User: This site mixes tyrosines and greasy side chains with polar and charged groups, so a binder has to cover the former without stranding the latter away from water. The target is a MerR family transcriptional regulator from Gammaproteobacteria, and the binder is an antibody Fv, numbered sequentially along each chain.

Target: MYTVSQLAQRFQLSRTTLLYYEREGLLLPALRADNGYRWYGEAEVKRLEKIVSYRAYGMSVANILNLLNDTTPRCKRIY

Starting binder: VH: QVQLVQSGAEVKKPGASVKVSCKASGYTSTDNFINWVRQAPGQGLEWMGLIIPRNGLTNYAQKLQGRVTMTTDTSTSTAYMELRSLRSDDTAVYYCARVDIDLKRIYWGQGTLVTVSS VL: DIQMTQSPSSLSASVGDRVTITCKASQNVNEWLGWYQQKPGKAPKRLIYSASKLDSGVPSRFSGSGSGTEFTLTISNLQPEDFATYYCQQVQGYSNTFGQGTKLEIK

Backbone model:
């Protein structure tokens, strides 16, 4: 599990960028602790790896959000 | 092993349209998108836009908004770029570049020369 | 759109030299900048992504640095195959603009 600062350091991003991604719904923490800390697990790391790859190739945040949210099976579009 | 083959050179008059194709072979990734980049003779690279085949979403360069349409046909693994209302300054080599997110690779087509002259 | 300005427009160098190419953005692009190499008659090839990360199969004599609005591509121990035109590209914005290019010629 990673804090926001540890995750930012791993991906060479700013903390502000990760909070922006949270605000846009692009990357949510796995949980929020009672002390306000955000915790990120392996699923969030995998998602951020894809986000960073898409961004490195020039895809907008809006397009990435739409693309990643559309990974749900076609027969069940809402979870 | 992934190869992108673009359609052949074209000569067009001002006001016409051109549609360039970009066919992928040896390709199996579902997590990809295609950029289109052009280069006028003796000039630098110009990004035209991109398309995401999975959902059809596009981003177009601001100067080309309204004149360009990018599409894909997933059954043939082919991407298309159509540029309308051609002008002489649209003369360029047009490249497609397919990004494979899973393989972390960019594959380029051979380029298509489009000449616009009266 | 974010404008990208490269300098110099061209330079001459000898095999074994160390050369530096710079790229300046009109707005903050954070780390979202790539470097491309293009040889005459060929499609471009990406060398560097995210300002400083070496793309797969690219020799370690290529390195990138910078963030925000100023970026540098450095080629150490220049080889004959490195004589080409180099472009930066920002991918922060909606449009993914290239710099105008820097032609590296053999002296």
């Amino acid at each position: 599990m990673y804090t926001v600062s540890q995750l930012a350091q791993r991906f060479q991003l700013s903390r502000t960028t990760l909070l922006y991604y949270e605000r846009e719904g692009l990357l949510l923490p796995a949980l929020r602790a009672d002390n306000g800390y955000r915790w990120y697990g392996e699923a969030e790391v995998k998602r951020l790896e894809k986000i960073v790859s898409y961004r490195a190739y020039g895809m907008s945040v809006a397009n990435i959000l739409n693309l990643l949210n559309d990974t749900t099976p076609r027969c069940k579009r809402i979870y | 092993q992934v190869q992108l083959v673009q359609s052949g050179a074209e000569v067009k008059k001002p006001g016409a349209s051109v549609k360039v194709s970009c066919k992928a072979s040896g390709y199996t990734s579902t997590d990809n998108f295609i950029n289109w980049v052009r280069q006028a003779p003796g000039q630098g690279l110009e990004w035209m836009g991109l398309i995401i085949p999975r959902n059809g979403l596009t981003n177009y360069a601001q100067k080309l908004q309204g004149r360009v349409t990018m599409t894909t046909d997933t059954s043939t693994s082919t991407a298309y770029m159509e540029l309308r209302s051609l002008r002489s300054d649209d003369t360029a080599v047009y490249y497609c570049a397919r990004v494979d997110i899973d393989l972390k690779r960019i594959y380029w087509g051979q380029g298509t020369l489009v000449t616009v002259s009266s | 759109d974010i404008q990208m300005t490269q300098s110099p427009s061209s330079l001459s160098a000898s095999v074994g030299d160390r050369v530096t190419i710079t790229c300046k953005a009109s707005q903050n692009v954070n780390e979202w900048l790539g470097w491309y190499q293009q040889k005459p008659g060929k499609a471009p090839k990406r060398l560097i992504y995210s300002a400083s990360k070496l793309d797969s199969g690219v020799p370690s004599r290529f390195s990138g640095s910078g963030s925000g609005t100023e970026f540098t591509l450095t080629i150490s121990n220049l080889q004959p195959e490195d004589f080409a035109t180099y472009y930066c590209q920002q991918v922060q914005g909606y449009s993914n603009t290239f710099g105008q290019g820097t032609k590296l010629e053999i002296k």

Reply: All structures and outcomes here come from comparing computed models, and none is measured. Each candidate is judged against the parent sequence, the best design up to that point.

User: Heavy-chain D31 and D102 form salt bridges with target K50, and D31 also hydrogen-bonds to target Y54. Light-chain S50 grazes target A56. Does heavy-chain D31N + heavy-chain D102G + light-chain S50D weaken the interaction?

Reply: Yes, it greatly weakens the predicted interaction, and the model cannot place the binder reliably. Removing both acidic partners of target K50 may contribute, but the changes cannot be separated.

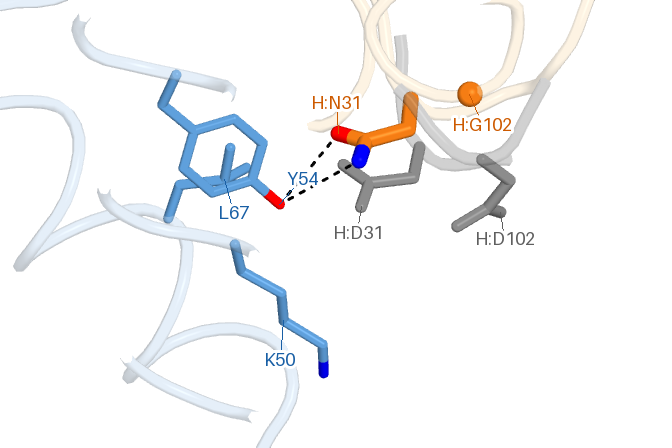
Heavy-chain D31N + D102G near target K50 and Y54, with old side chains gray, new ones orange and target residues blue. In every panel, a dashed line is a polar contact in that particular model; the text goes by what most predictions agree on, which may be fewer bonds.

User: Heavy-chain I52 rests against target M59 and N63, and heavy-chain D102 pairs with target K50. Is heavy-chain I52L + D102K bad news for binding?

Reply: Yes, the prediction is bad news, with no dependable pose. The new lysine could repel target K50, though the reshaped side chain at heavy-chain 52 may also matter.

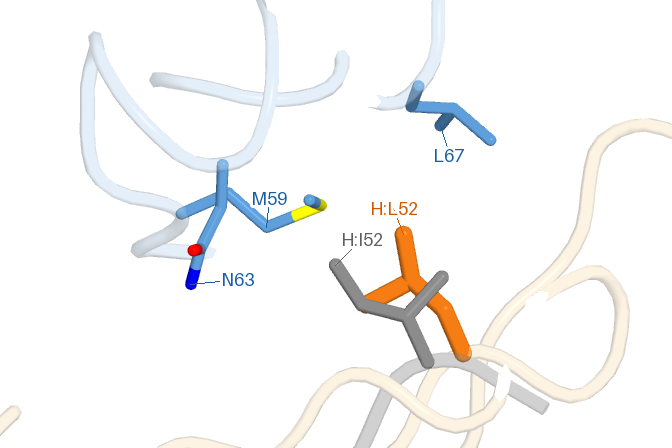
Heavy-chain I52L near target M59, N63 and L67.

User: Heavy-chain R54 lies against target L67 and hydrogen-bonds to its backbone. Heavy-chain V99 contacts target Y57, and light-chain V91 contacts target G58. What would you anticipate from heavy-chain R54L + heavy-chain V99I + light-chain V91F?

Reply: A decline in predicted binding. The pose is uncertain, so contacts cannot explain it, although enlarging both valines might crowd the target.

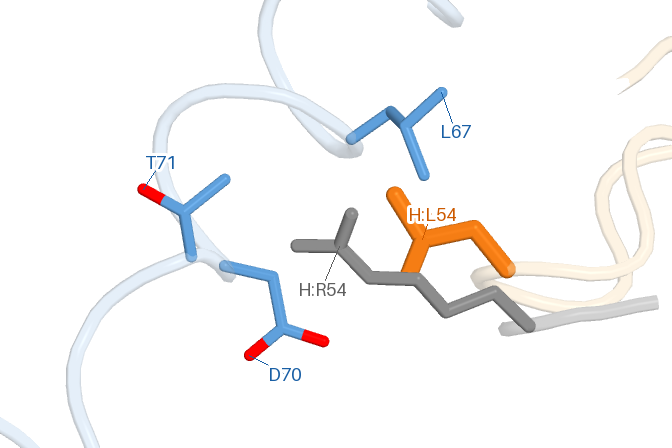
Heavy-chain R54L, laid onto the parent's pose, near target L67, D70 and T71.

User: Heavy-chain L50 brushes target G58 and M59, heavy-chain N59 hydrogen-bonds to target N63, and heavy-chain I101 lies against target S53, Y54 and Y57. Would swapping the parent sequence for heavy-chain L50F + N59W + I101E improve our hit?

Reply: No, it is a large predicted setback, with no trustworthy placement. Burying glutamate against the tyrosines could be costly, as could fitting in two new rings.

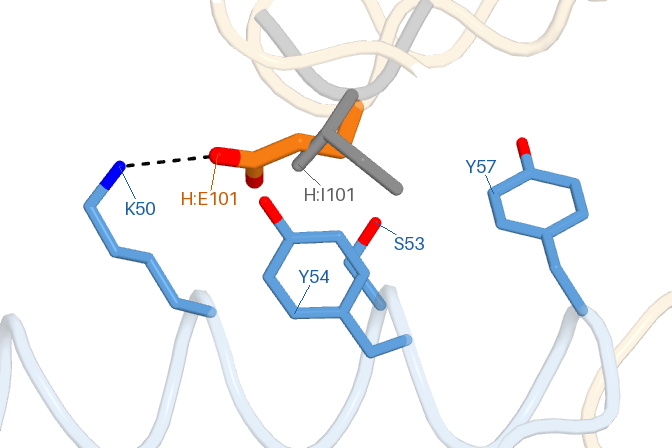
Heavy-chain I101E near target K50, S53, Y54 and Y57.

User: Heavy-chain F33 contacts target Y57 and M59, heavy-chain R54 holds target L67, and light-chain W32 covers target L13, V52, R55 and A56. Should I expect heavy-chain F33L + heavy-chain R54Q + light-chain W32E to leave binding intact, or change it?

Reply: Change it for the better, by prediction, so this becomes the parent sequence. Light-chain E32 forms a salt bridge with target R55 and a hydrogen bond to target Y21, while light-chain E31 gains hydrogen bonds to target S14. Heavy-chain L33 keeps target M59, and heavy-chain Q54 keeps target L67 without the backbone bond. The new polar contacts plausibly outweigh the losses, though no change is isolated.

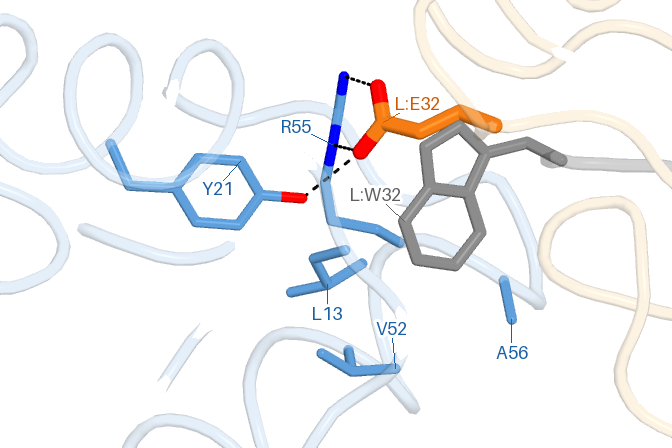
Light-chain W32E near target L13, Y21, V52, R55 and A56.

User: Heavy-chain L50 now sits against target G58. Would heavy-chain L50V bind less well than the parent sequence?

Reply: Yes, less well in the model. Valine hardly reaches target G58, and light-chain N96 also stops packing there. Glycine has no side chain to meet the binder halfway, so leucine's reach probably matters.

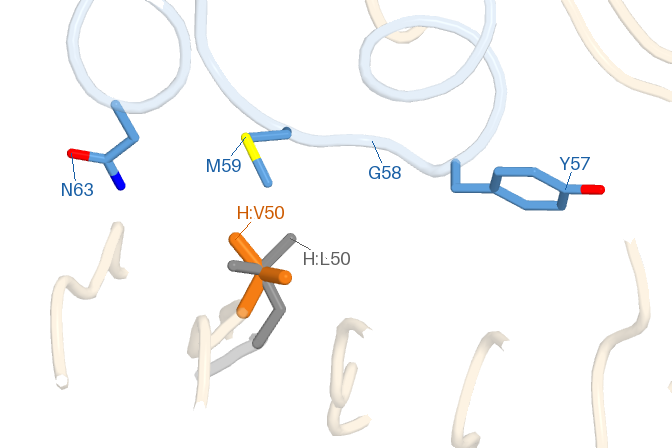
Heavy-chain L50V near target Y57, G58, M59 and N63.

User: Heavy-chain L33 contacts target M59, heavy-chain I101 contacts target Y54 and Y57, and light-chain E32 bonds with target Y21 and R55. Does heavy-chain L33P + heavy-chain I101R + light-chain E32Y weaken the interaction?

Reply: Yes, the modelled interaction weakens sharply, leaving no reliable pose. Tyrosine cannot keep the salt bridge, arginine brings charge to an aromatic patch, and proline may distort the backbone. Any could be responsible.

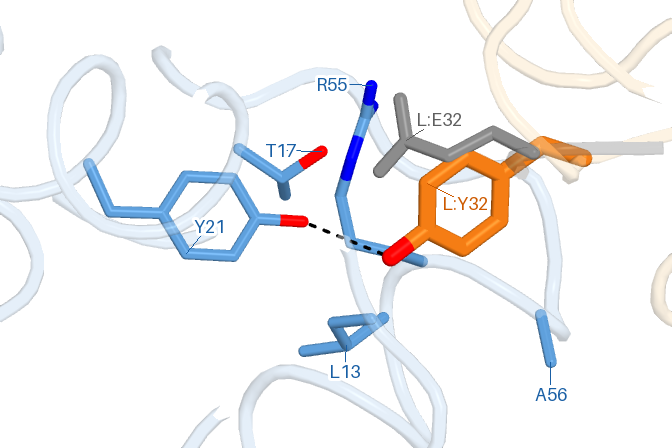
Light-chain E32Y near target L13, T17, Y21, R55 and A56.

User: Light-chain N96 lies against target G58 and hydrogen-bonds to its backbone. Is light-chain N96E bad news?

Reply: Yes, bad news for predicted binding. Glutamate still touches target G58 but loses the hydrogen bond. Asparagine's amide can donate to a backbone carbonyl and a carboxylate cannot, which may explain the loss.

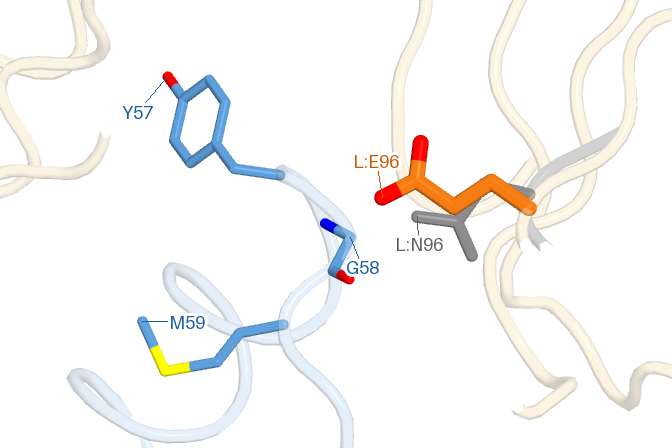
Light-chain N96E near target Y57, G58 and M59.

User: Heavy-chain N55 skims target N66 and L67. Light-chain E31 contacts target L13 and hydrogen-bonds to target S14 and T17. What would you anticipate from heavy-chain N55G + light-chain E31K?

Reply: A steep predicted decline, with the binder's position unresolved. Lysine cannot accept the hydrogen bonds that glutamate does, a likely cost, though glycine may also loosen its loop.

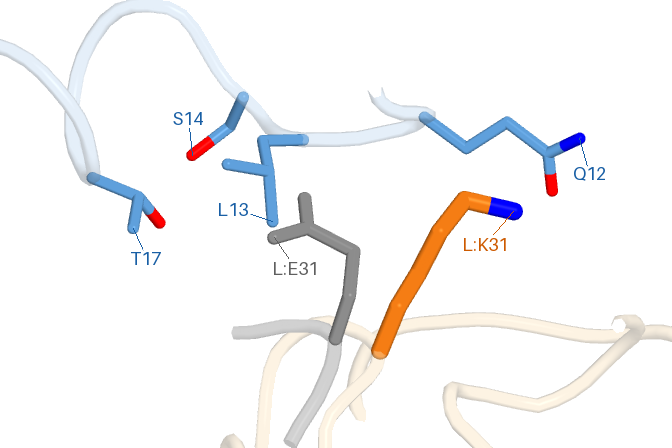
Light-chain E31K near target Q12, L13, S14 and T17.

User: Heavy-chain N55 is only lightly engaged, heavy-chain R105 grazes target Y57, and light-chain Y49 rests on target A56. Would moving to heavy-chain N55R + heavy-chain R105N + light-chain Y49R improve our hit?

Reply: No, it is predicted to be a lateral change, so the parent sequence stays. Heavy-chain R55 contacts target L67 and bonds to its backbone, and the other two positions keep their contacts, but heavy-chain L33 loses target M59. Gain and loss may cancel.

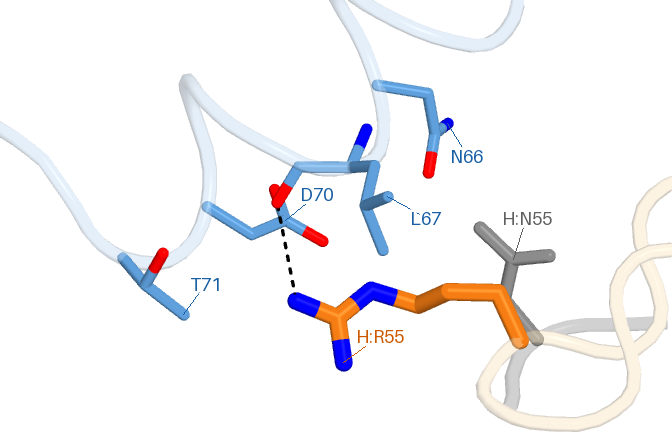
Heavy-chain N55R near target N66, L67, D70 and T71.

User: Light-chain E31 bonds to target S14 and T17, and light-chain K53 to the backbone of target F11. Should I expect light-chain E31V + K53T to leave binding intact?

Reply: Expect it to change for the worse. Light-chain V31 only brushes target Q12 and L13, and light-chain T53 makes no lasting contact. Hydrogen bonds gained elsewhere apparently fail to compensate. As with lysine, light-chain 31 loses its acceptor, though again alongside another change.

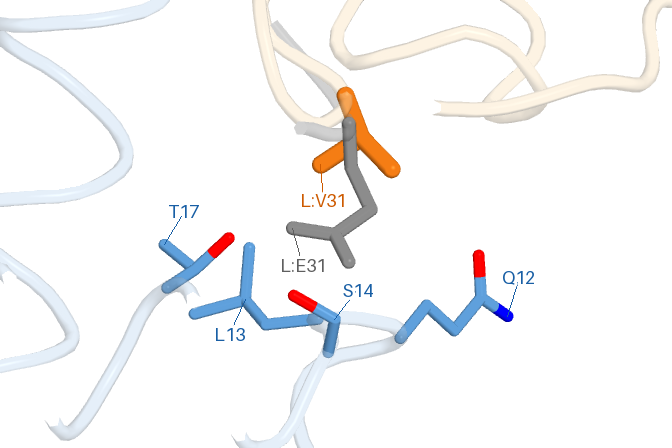
Light-chain E31V near target Q12, L13, S14 and T17.

User: Light-chain S50 makes glancing contact with target V52 and A56. Would light-chain S50Y bind less well than the parent sequence?

Reply: No, it is predicted to bind better, and it becomes the parent sequence. Tyrosine covers target L13, V52, R55 and A56, the patch light-chain W32 once occupied, and hydrogen-bonds to target Y21. This change stands alone and earns the credit. The ring probably restores nonpolar burial while light-chain E32 keeps its salt bridge.

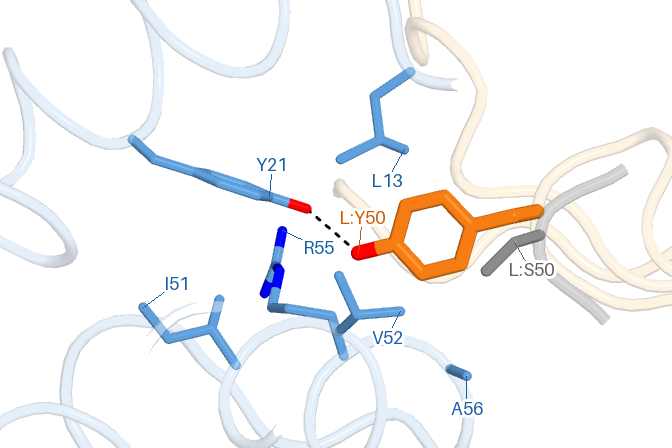
Light-chain S50Y near target L13, Y21, I51, V52, R55 and A56.

User: Heavy-chain L50 contacts target G58, and heavy-chain I52 contacts target M59 and N63. Does heavy-chain L50D + I52F weaken the interaction?

Reply: Yes, markedly, according to the prediction. Phenylalanine extends to target L67, but aspartate scarcely meets target G58, and heavy-chain D31 loses its bond to target Y54. Like valine, aspartate may be too short, and it adds a charge that is costly to bury. The ring could share the blame.

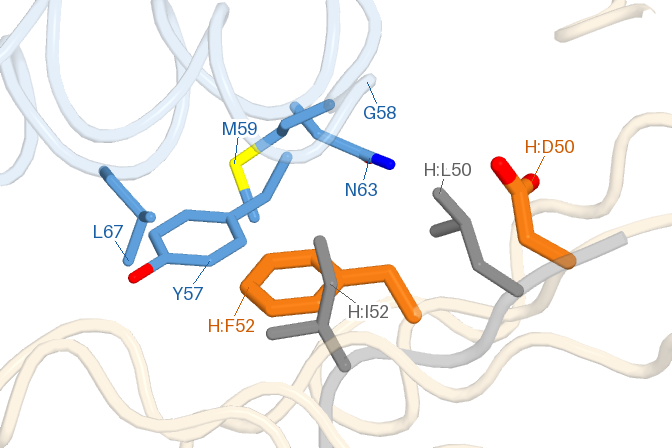
Heavy-chain L50D + I52F near target Y57, G58, M59, N63 and L67.

User: Heavy-chain L33 touches target M59, light-chain E32 bonds with target Y21 and R55, and light-chain Y50 covers the patch around target V52. Is heavy-chain L33F + light-chain E32W + light-chain Y50S bad news?

Reply: Yes, very bad news in the model, and the pose moves. Heavy-chain F33 keeps target M59, but light-chain W32 contacts only target R55, without a salt bridge, and light-chain S50 just grazes target A56. Light-chain E31 also lets go of target S14. Dismantling this light-chain network is the likely cause.

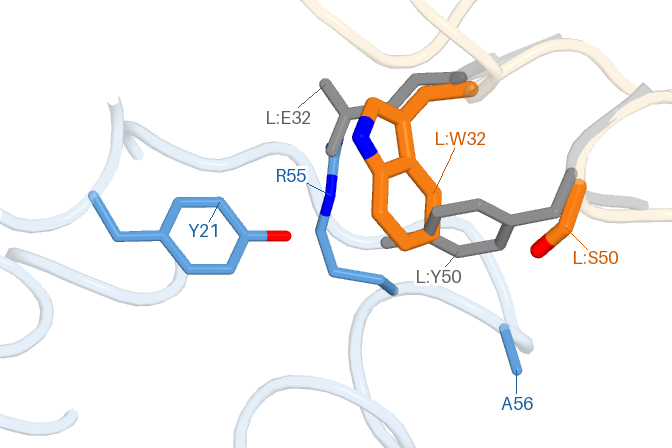
Light-chain E32W + Y50S near target Y21, R55 and A56, with the old binder laid onto the new pose.

User: Heavy-chain V99 rests on target Y57, and light-chain E32 and Y50 both engage target Y21 and R55. What would you anticipate from heavy-chain V99Q + light-chain E32W + light-chain Y50S?

Reply: A large predicted decline. Heavy-chain Q99 keeps target Y57 and light-chain W32 covers target L13, V52 and R55, yet the salt bridge and the bonds to target Y21 and S14 disappear. The same light-chain pair fares poorly with two different heavy-chain changes, suggesting that tryptophan's coverage cannot replace glutamate and tyrosine together.

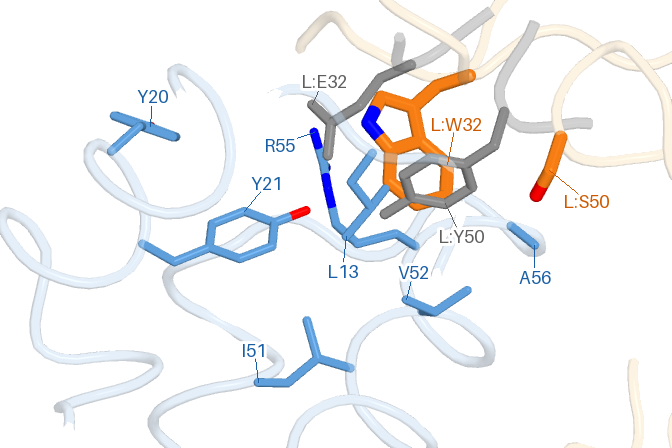
Light-chain E32W + Y50S near target L13, Y21, V52, R55 and A56.

User: Heavy-chain L57 lies against target N63 and N66. Would swapping in heavy-chain L57Y improve our hit?

Reply: No, it is a predicted setback. Tyrosine keeps target N66 but loses target N63, perhaps because a flat ring fits between them less well than leucine.

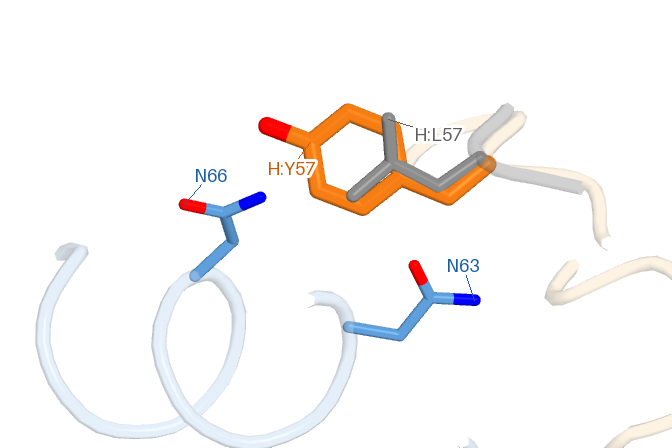
Heavy-chain L57Y near target N63 and N66.

User: Heavy-chain N55 brushes target L67, heavy-chain L57 spans target N63 and N66, and light-chain Y50 covers target L13, V52, R55 and A56. Should I expect heavy-chain N55S + heavy-chain L57Q + light-chain Y50E to leave binding intact?

Reply: Expect a change much for the worse. Heavy-chain Q57 hydrogen-bonds to both target asparagines, but heavy-chain S55 loses contact, and light-chain E50 only skims the patch and drops the bond to target Y21. Replacing the ring with a charge probably dominates, consistent with tyrosine's advantage over serine.

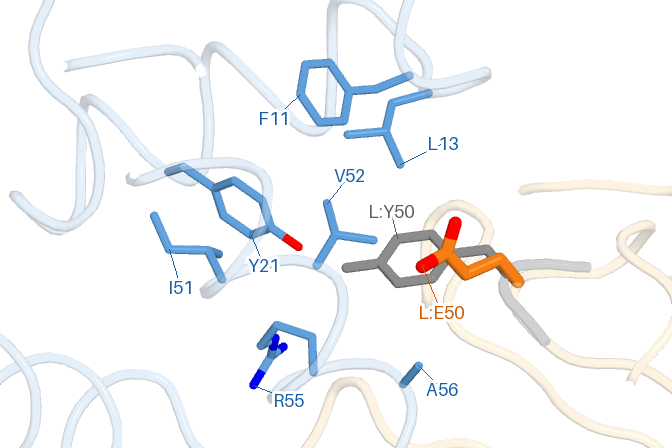
Light-chain Y50E near target L13, Y21, V52, R55 and A56.

User: Light-chain N30 grazes target T16, T17 and Y20, and light-chain Q92 grazes target Y20 and R55. Would light-chain N30Y + Q92N bind less well than the parent sequence?

Reply: No, it is expected to bind better and is carried forward. Light-chain Y30 lies along target T16, T17 and Y20 and hydrogen-bonds to target R23, while light-chain N92 hydrogen-bonds to target Y20. Both seem to firm up loose contacts, so neither gets sole credit.

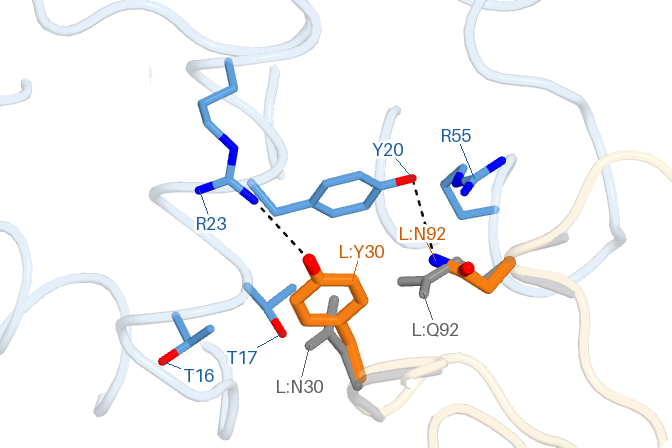
Light-chain N30Y + Q92N near target T16, T17, Y20, R23 and R55.

User: Which design is best overall, and what does this target want?

Reply: That last candidate is best, with far better predicted binding than the start and a confidently modelled interface. It carries heavy-chain F33L + R54Q and light-chain N30Y + W32E + S50Y + Q92N.

Final binder: VH: QVQLVQSGAEVKKPGASVKVSCKASGYTSTDNLINWVRQAPGQGLEWMGLIIPQNGLTNYAQKLQGRVTMTTDTSTSTAYMELRSLRSDDTAVYYCARVDIDLKRIYWGQGTLVTVSS VL: DIQMTQSPSSLSASVGDRVTITCKASQNVYEELGWYQQKPGKAPKRLIYYASKLDSGVPSRFSGSGSGTEFTLTISNLQPEDFATYYCQQVNGYSNTFGQGTKLEIK

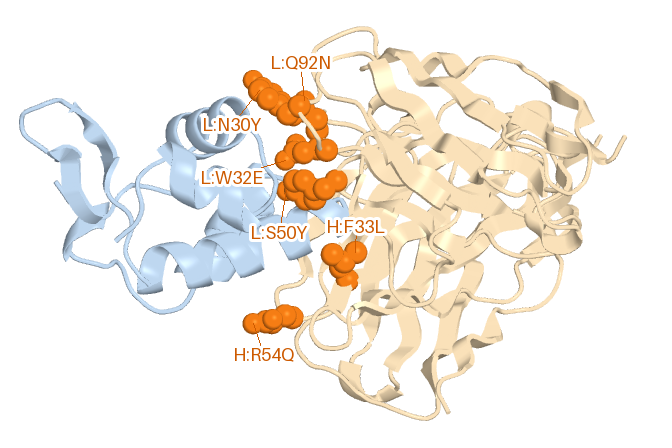
The whole final complex, with the target pale blue, the binder pale orange and side chains that differ from the start as orange spheres.

On the light chain, the predictions favor tyrosine at 50 over the patch around target V52, the clearest individual gain, and asparagine at 96 for the backbone of target G58. From grouped changes, they also favor glutamates at light-chain 31 and 32, facing target S14, T17, Y21 and R55, and tyrosine at light-chain 30 with asparagine at 92 around target Y20.

On the heavy chain, they favor leucines at 50 and 57, reaching target G58, N63 and N66. Less directly, they support aliphatic side chains at heavy-chain 33, 52, 99 and 101 against target Y54, Y57 and M59.

They disfavor shortening heavy-chain 50, placing tyrosine at heavy-chain 57 or putting glutamate at light-chain 96. Combinations that strip the light-chain glutamates, or put charge at heavy-chain 101 or light-chain 50, also fare poorly. Hydrogen bonds gained elsewhere do not rescue candidates that give up these contacts.